# Nanobody design against a Pseudomonas DUF2513 protein

The starting design was a nanobody (VHH) of 122 residues, modelled against a mostly helical surface of the DUF2513 domain-containing protein from Pseudomonas sp. ICMP 460.

Target sequence: MERNLNLALSILQTVAKHQDLAGISSMLLINSLMGTQNGIQAIQCDGYIDLIHHLDLLVGAGYLLCHGRNPSLIGDEVGCSNEPTFYHLTWAGHDLLDALSSR

Starting nanobody: QVQLVETGGGLVQAGGSLRLSCAASGNVSGLQIMGWYRQAPGKQRELVAAINLAGFKKYADSVQGRFTISRDNAKNAVYLQMNSLTPEDTAVYFCNADENIDLNADDDDAYWGQGTQVTVSS

In silico complex, binder last:
């Protein structure tokens, strides 16, 4: 699978639109992008694996941060293995969003 | 302002096919979702298919497997291939484009074309 800049842009835009107190949940992010109602439907659609791979790429590159529901208030919920998982844009993520939006 | 120009509607016999095309022009850099809605006389406008910039697609249950939406991002164009048409597909088909990125969101702030008539005879 190769990098898809339109997919990356769409992910970053979705996080930015919904990011406020706790960021955006992975379920809302995936369903919003894929037009699905739940995770079972999303897993069955074409491109789900590409979407998850791009989320991993953006996190690994430092453009997204993933965490549990309330990482700053109670307990250590950092990392992408929490259930539910939430995403925030980092400063670099905002810069990438701006760069991709102006191309 | 965004202008949407639809082509490809017409009269076709049941079982036939049509391909609708829609091109967006004007300030298109913010468009995320493009798609097709339809409205038959006396009925509410309904989603037929939508596709976002990333290429994810959503279809109405009634057209799943028969209709295929596709998109050319370089041309800011969206296409609807309609196969196995039935008289119940008869409607005015509207192209729409939206700056909203959520495929599940409402269409209240979308840009709309003028519509193209599709008529499927028995």

Residues are numbered sequentially along each chain, without an antibody numbering scheme. All structures and outcomes here came from a structural model and are predictions that no experiment has checked.

The nanobody sat on the target through two loops. In CDR2, F56 lay among target L7, L33, M34, G47 and L51, a largely hydrophobic patch. Beside it, A54 touched target L7, L53 rested against target N6, and N52 hydrogen-bonded to the backbone of target L33.

In CDR3, N100 hydrogen-bonded to target K17, I101 lay against target Q13 and T14, and D102 touched target S32. The binder's L103 made a backbone-to-backbone hydrogen bond with target S32 and covered target M34 and G35. Its neighbour N104 reached the target loop beyond, touching G35 and hydrogen-bonding to Q37 and to the backbone of N31 and T36.

Each mutant carried one or more swaps in the binder, and was built on and compared with the best design so far.

1. N104L was predicted to weaken binding. The asparagine had hydrogen-bonded to target N31, T36 and Q37, and with leucine the model could not place the binder reliably. Leucine is similar in size but has no side-chain donor or acceptor, so the likely cost was leaving those polar groups without a partner. The starting design was kept.

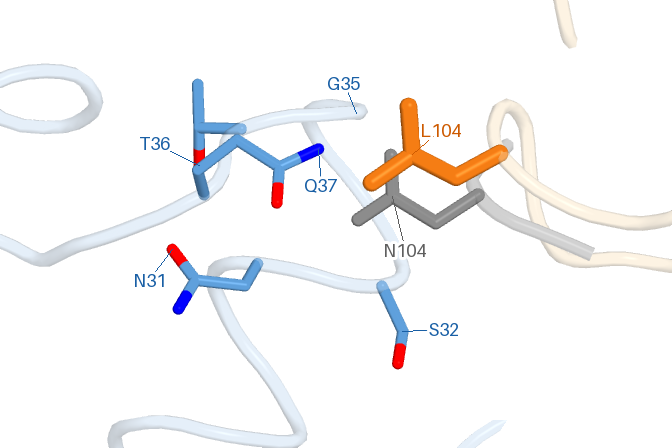
N104L beside target N31, S32, G35, T36 and Q37, with the old side chain in gray, the new one in orange and target residues in blue. Throughout, dashed lines are the polar contacts of just the one model drawn; the text goes by what most predictions agree on, which may be fewer bonds.

2. I33R made a far better predicted binder. Neither the isoleucine nor the arginine at this CDR1 position kept a steady contact with the target, so direct contacts did not explain the gain. An effect on the neighbouring loops or on the binder's overall charge was possible, but remained a guess. This mutant became the best design so far.

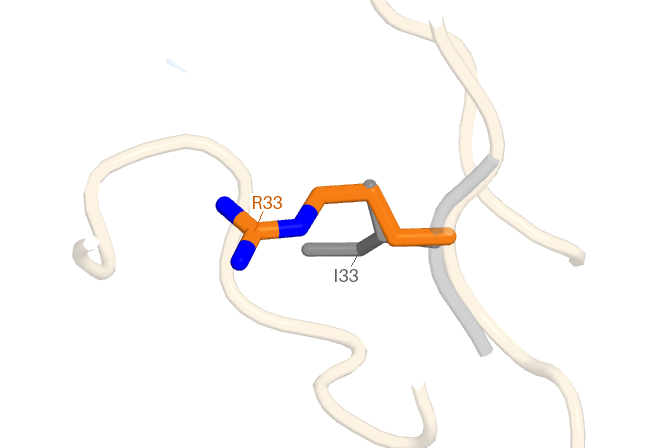
I33R in the binder, with no target residue near enough to be drawn.

3. L53P+L103K sent computed binding sharply down. L53 had rested against target N6, and L103 against target M34 and G35. The mutant had no dependable docked arrangement. Proline restricts the backbone and could have distorted CDR2, while lysine put a charge where a hydrophobic side chain had met methionine. Either swap or both could have been responsible, and neither was kept.

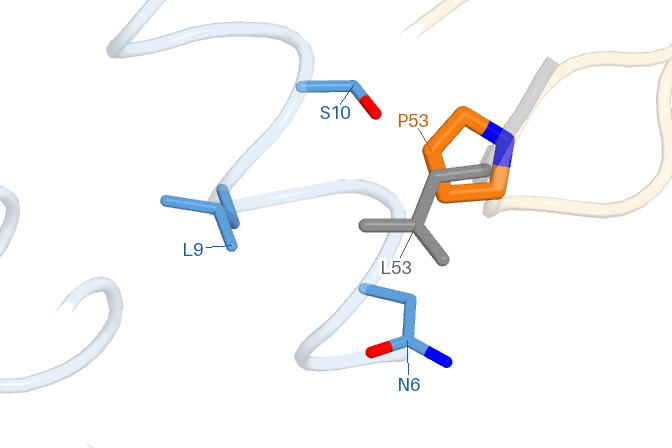
L53P with target N6, L9 and S10.

4. D102T ranked far worse. The aspartate had lain against target S32, and with threonine the position of the binder became uncertain. Threonine removes the negative charge and branches close to the backbone, either of which might have unsettled this stretch of CDR3. The single contact with target S32 did not by itself explain so large a loss. Aspartate stayed.

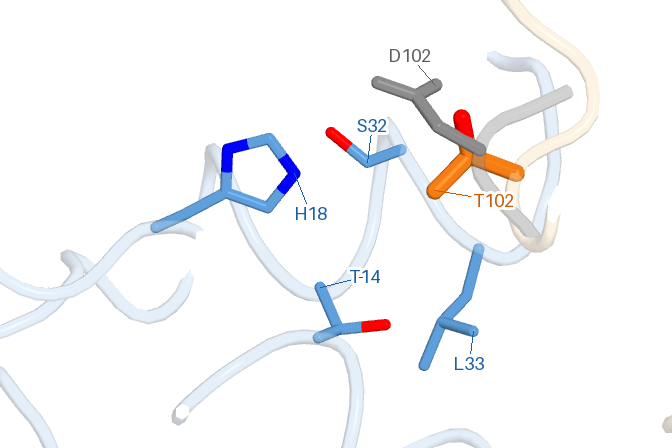
D102T with target T14, H18, S32 and L33.

5. L53F left predicted binding about the same. Phenylalanine leaned on target N6 just as leucine had, and the larger ring found no further partner. This suggested that the position had room to spare but offered little reward for extra hydrophobic surface. Leucine was retained.

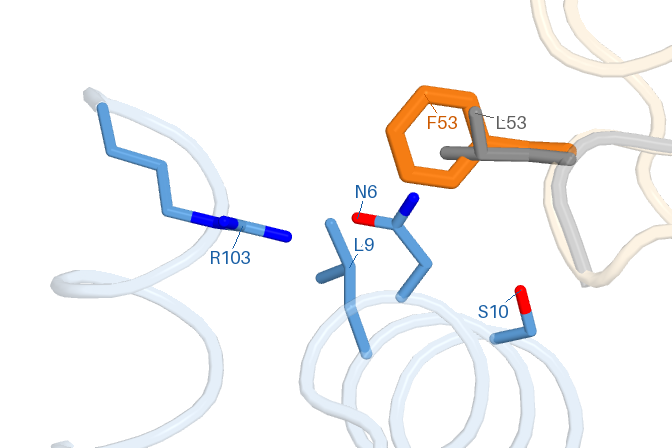
L53F with target N6, L9, S10 and R103.

6. L53Y also ranked level with the best design so far. Tyrosine kept the contact with target N6, and its hydroxyl picked up no hydrogen bond to the target. Leucine and both aromatic residues thus looked interchangeable here, as might be expected at the rim of an interface. The swap was not carried forward.

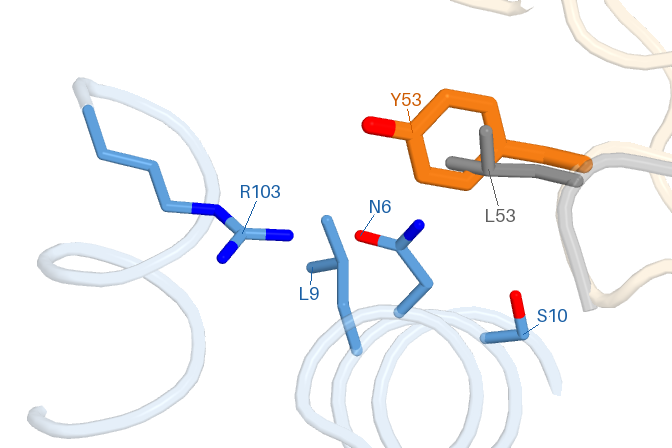
L53Y with target N6, L9, S10 and R103.

7. I101V was predicted to strengthen binding. In the design carrying R33, the binder's I101 lay against target S10, a shift from its starting contacts. Valine kept S10 and also touched target T14, a helical turn further along. It has the same branched, nonpolar character as isoleucine with one carbon fewer, which may have let CDR3 settle more closely against the helix. The mutant became the best design so far, now carrying I33R+I101V.

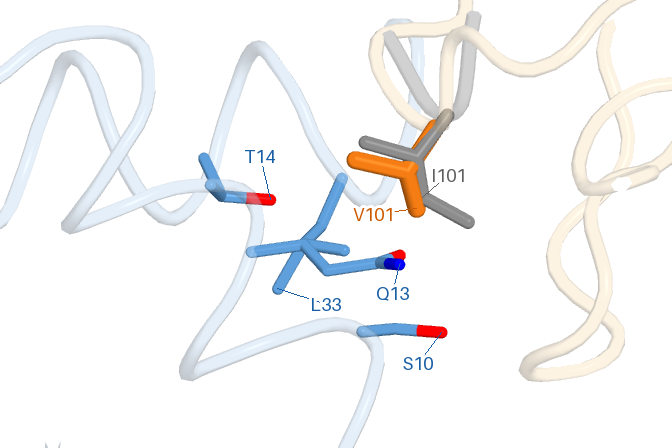
I101V with target S10, Q13, T14 and L33.

8. E99D made no real difference to computed binding. Neither residue at this CDR3 position held a lasting contact with the target. The swap shortened the side chain while preserving its charge, so it probably changed little that the target could sense. Glutamate stayed.

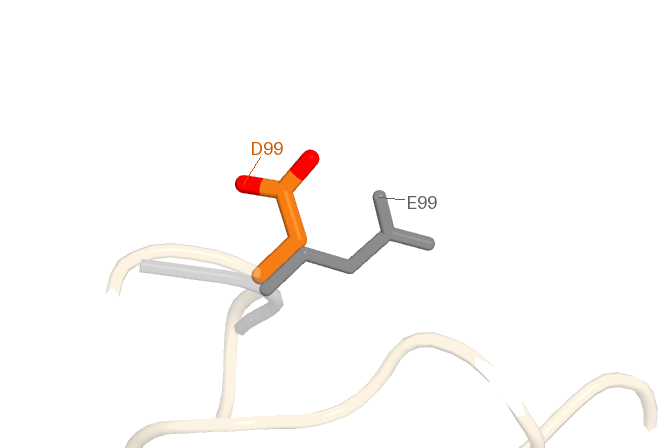
E99D in the binder, with no target residue within drawing distance.

9. L103T+N104Q gave a much poorer predicted binder. The original pair had held target N31, S32 and the stretch from M34 to Q37, and the mutant could not be docked with confidence. Threonine offers less nonpolar surface to target M34. Glutamine keeps the amide of asparagine but carries it one carbon further out, perhaps too far for the same hydrogen bonds. The two effects could not be separated, and both swaps were dropped.

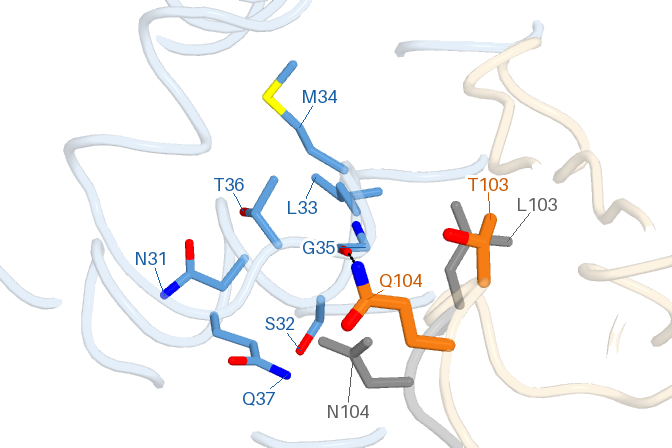
L103T+N104Q with target N31, S32, L33, M34, G35, T36 and Q37.

10. Q32N was expected neither to help nor to hurt. In the best design so far, the binder's Q32 in CDR1 hydrogen-bonded to target Q13 and also lay against it. The shorter asparagine kept the hydrogen bond and gave up the packing, which apparently counted for little. Glutamine was left in place.

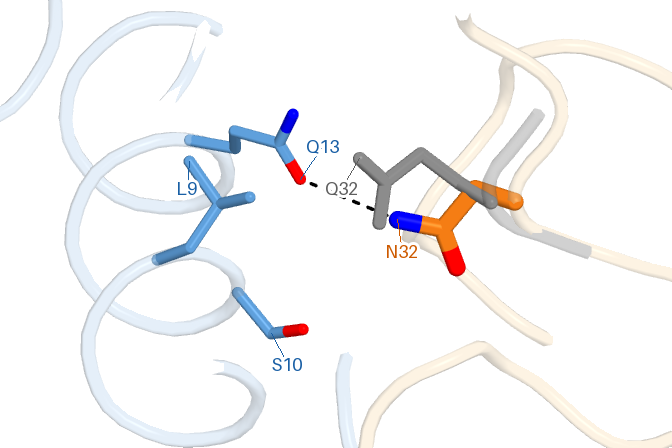
Q32N with target L9, S10 and Q13.

11. L103D was predicted to weaken binding greatly. Leucine had covered target M34 and G35 while its backbone bonded to target S32, and with aspartate the model found no convincing complex. A short, charged side chain is costly to remove from water and is a poor partner for methionine. Because this swap was made alone, it showed that the position mattered in its own right. A need for nonpolar bulk would also fit the mutants carrying lysine and threonine here. Leucine was kept.

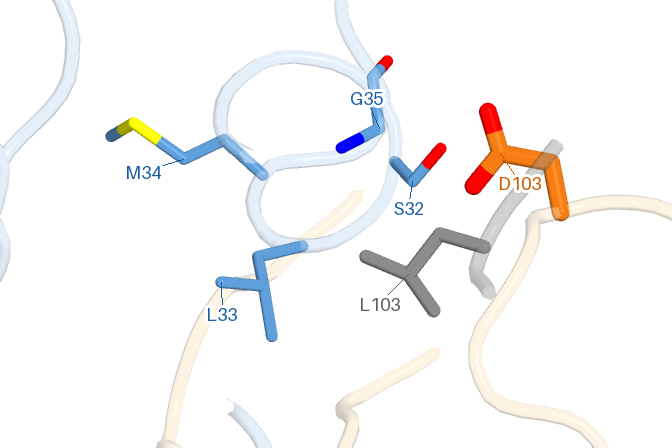
L103D with target S32, L33, M34 and G35.

12. A54L ranked much worse. Leucine kept the alanine's contact with target L7 and added target S10. Elsewhere, the binder's V101 gained target L33 and its D102 gained a hydrogen bond to target S32. However, F56 lost target L7 and L51, and V101 lost target T14. The larger side chain seemed to have shifted the binder and drawn F56 partly out of its hydrophobic patch, a loss that the new contacts did not make up for. Alanine stayed.

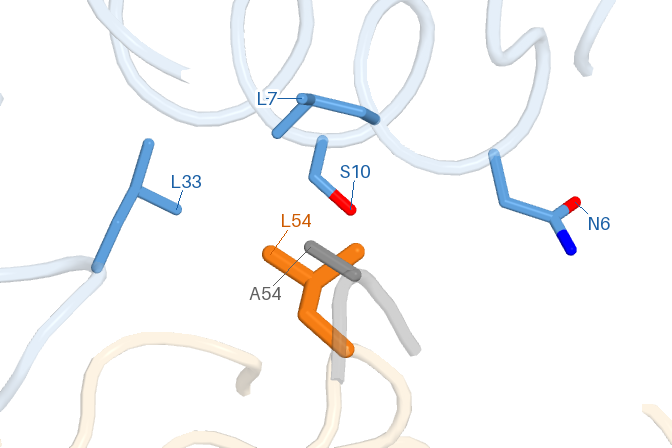
A54L with target N6, L7, S10 and L33.

13. With D102F, computed binding fell steeply. In the best design so far, the aspartate hydrogen-bonded to target H18 as well as touching target S32. With phenylalanine, the model no longer settled on a trustworthy placement. The ring could not replace that hydrogen bond and may have been too large for the space. Since the much smaller threonine had also ranked far worse, loss of the carboxylate was the simpler shared explanation. The swap was discarded.

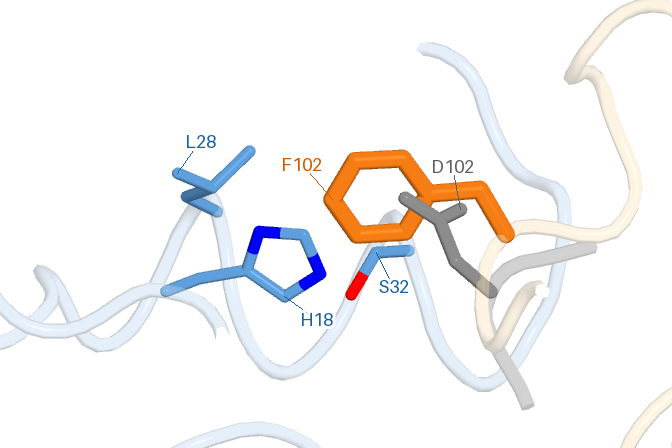
D102F with target H18, L28 and S32.

14. F56M+D102N was expected to hurt binding badly. Methionine still touched target L33, M34 and G47 but did not reach target L7 and L51, suggesting that a flexible chain filled the patch less fully than a broad ring. Asparagine stayed against target S32 but lost the hydrogen bond to target H18, despite having nearly the shape of aspartate. Each swap gave something up, so the drop could not be assigned to one of them. Neither was carried forward.

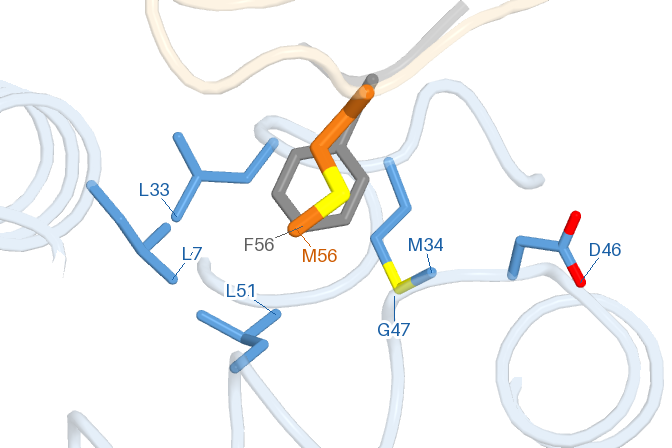
F56M with target L7, L33, M34, D46, G47 and L51.

15. N100E left the ranking essentially unchanged. The asparagine's hydrogen bond to target K17 became a salt bridge with glutamate. Opposite charges attract, but pairing them costs some interaction with water and restrains two long, flexible side chains, which may have cancelled the benefit. The best design so far kept its asparagine.

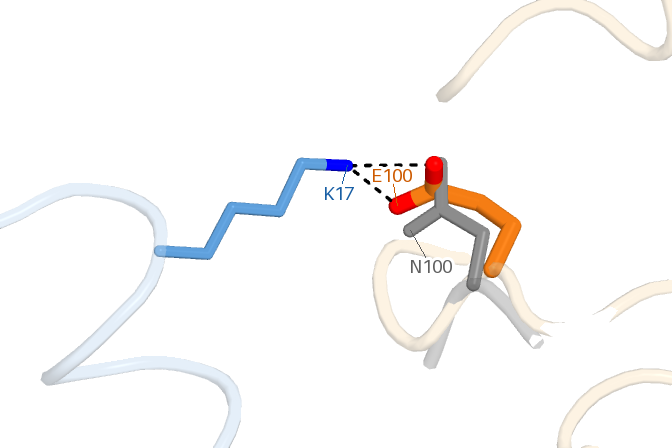
N100E with target K17.

16. Q32R+N100D was a better predicted binder. The binder's R32 gave up glutamine's hydrogen bond to target Q13 and only grazed target L9, Q13 and S101. D100 formed a salt bridge with target K17 and also lay against it. Elsewhere, L53 gained target L9, and E99 and V101 each gained a backbone hydrogen bond with target Q13, although V101 lost target T14. The short aspartate may have held the lysine closer than glutamate had, or the change in CDR1 may have freed target Q13 to pair with CDR3. Neither swap was tested alone, so the credit belonged to the pair, and both were kept.

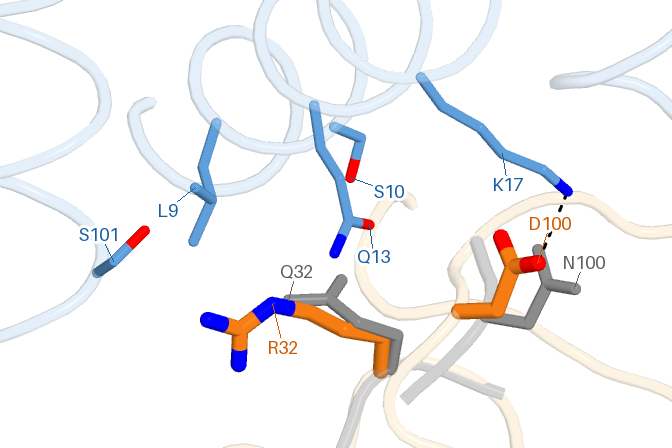
Q32R+N100D with target L9, S10, Q13, K17 and S101.

The best design overall carried Q32R+I33R+N100D+I101V. It ranked far better than the starting design, and its interface was predicted with confidence.

Final nanobody: QVQLVETGGGLVQAGGSLRLSCAASGNVSGLRRMGWYRQAPGKQRELVAAINLAGFKKYADSVQGRFTISRDNAKNAVYLQMNSLTPEDTAVYFCNADEDVDLNADDDDAYWGQGTQVTVSS

In this model, the binder's D100 and D102 both formed salt bridges with target K17, and D102 retained its hydrogen bond to target H18. V101 sat among target S10, Q13 and L33, and K58 in CDR2 touched target G35. The starting contacts of N52, A54, F56, L103 and N104 were all still present.

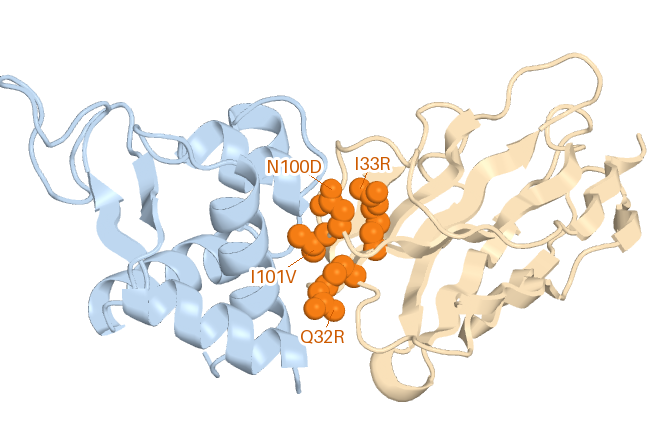
The whole final complex, with the target in pale blue, the binder in pale orange and the side chains that differ from the start as orange spheres.

For this target, the predictions favored a binder whose CDR2 filled the hydrophobic patch around target L7, L33, M34 and L51, with phenylalanine at binder position 56 and a small alanine at 54. The evidence for phenylalanine came from its contacts and a double mutant. Position 53 accepted leucine or an aromatic ring equally. In CDR3, the predictions favored valine at 101 against the target helix, aspartate at 102 facing target K17 and H18, leucine at 103 over target M34 and G35, and asparagine at 104 for the polar groups of target N31, T36 and Q37. Arginine at binder position 33 was strongly favored for reasons the contacts did not reveal, while aspartate at 100 and arginine at 32 were supported only together.

The changes to avoid, by the same predictions, were added bulk at binder position 54, loss of the carboxylate at 102, a charged or small polar side chain at 103, and a nonpolar one at 104. Proline at 53 and glutamine at 104 were suspect, though each was seen only alongside a swap at 103.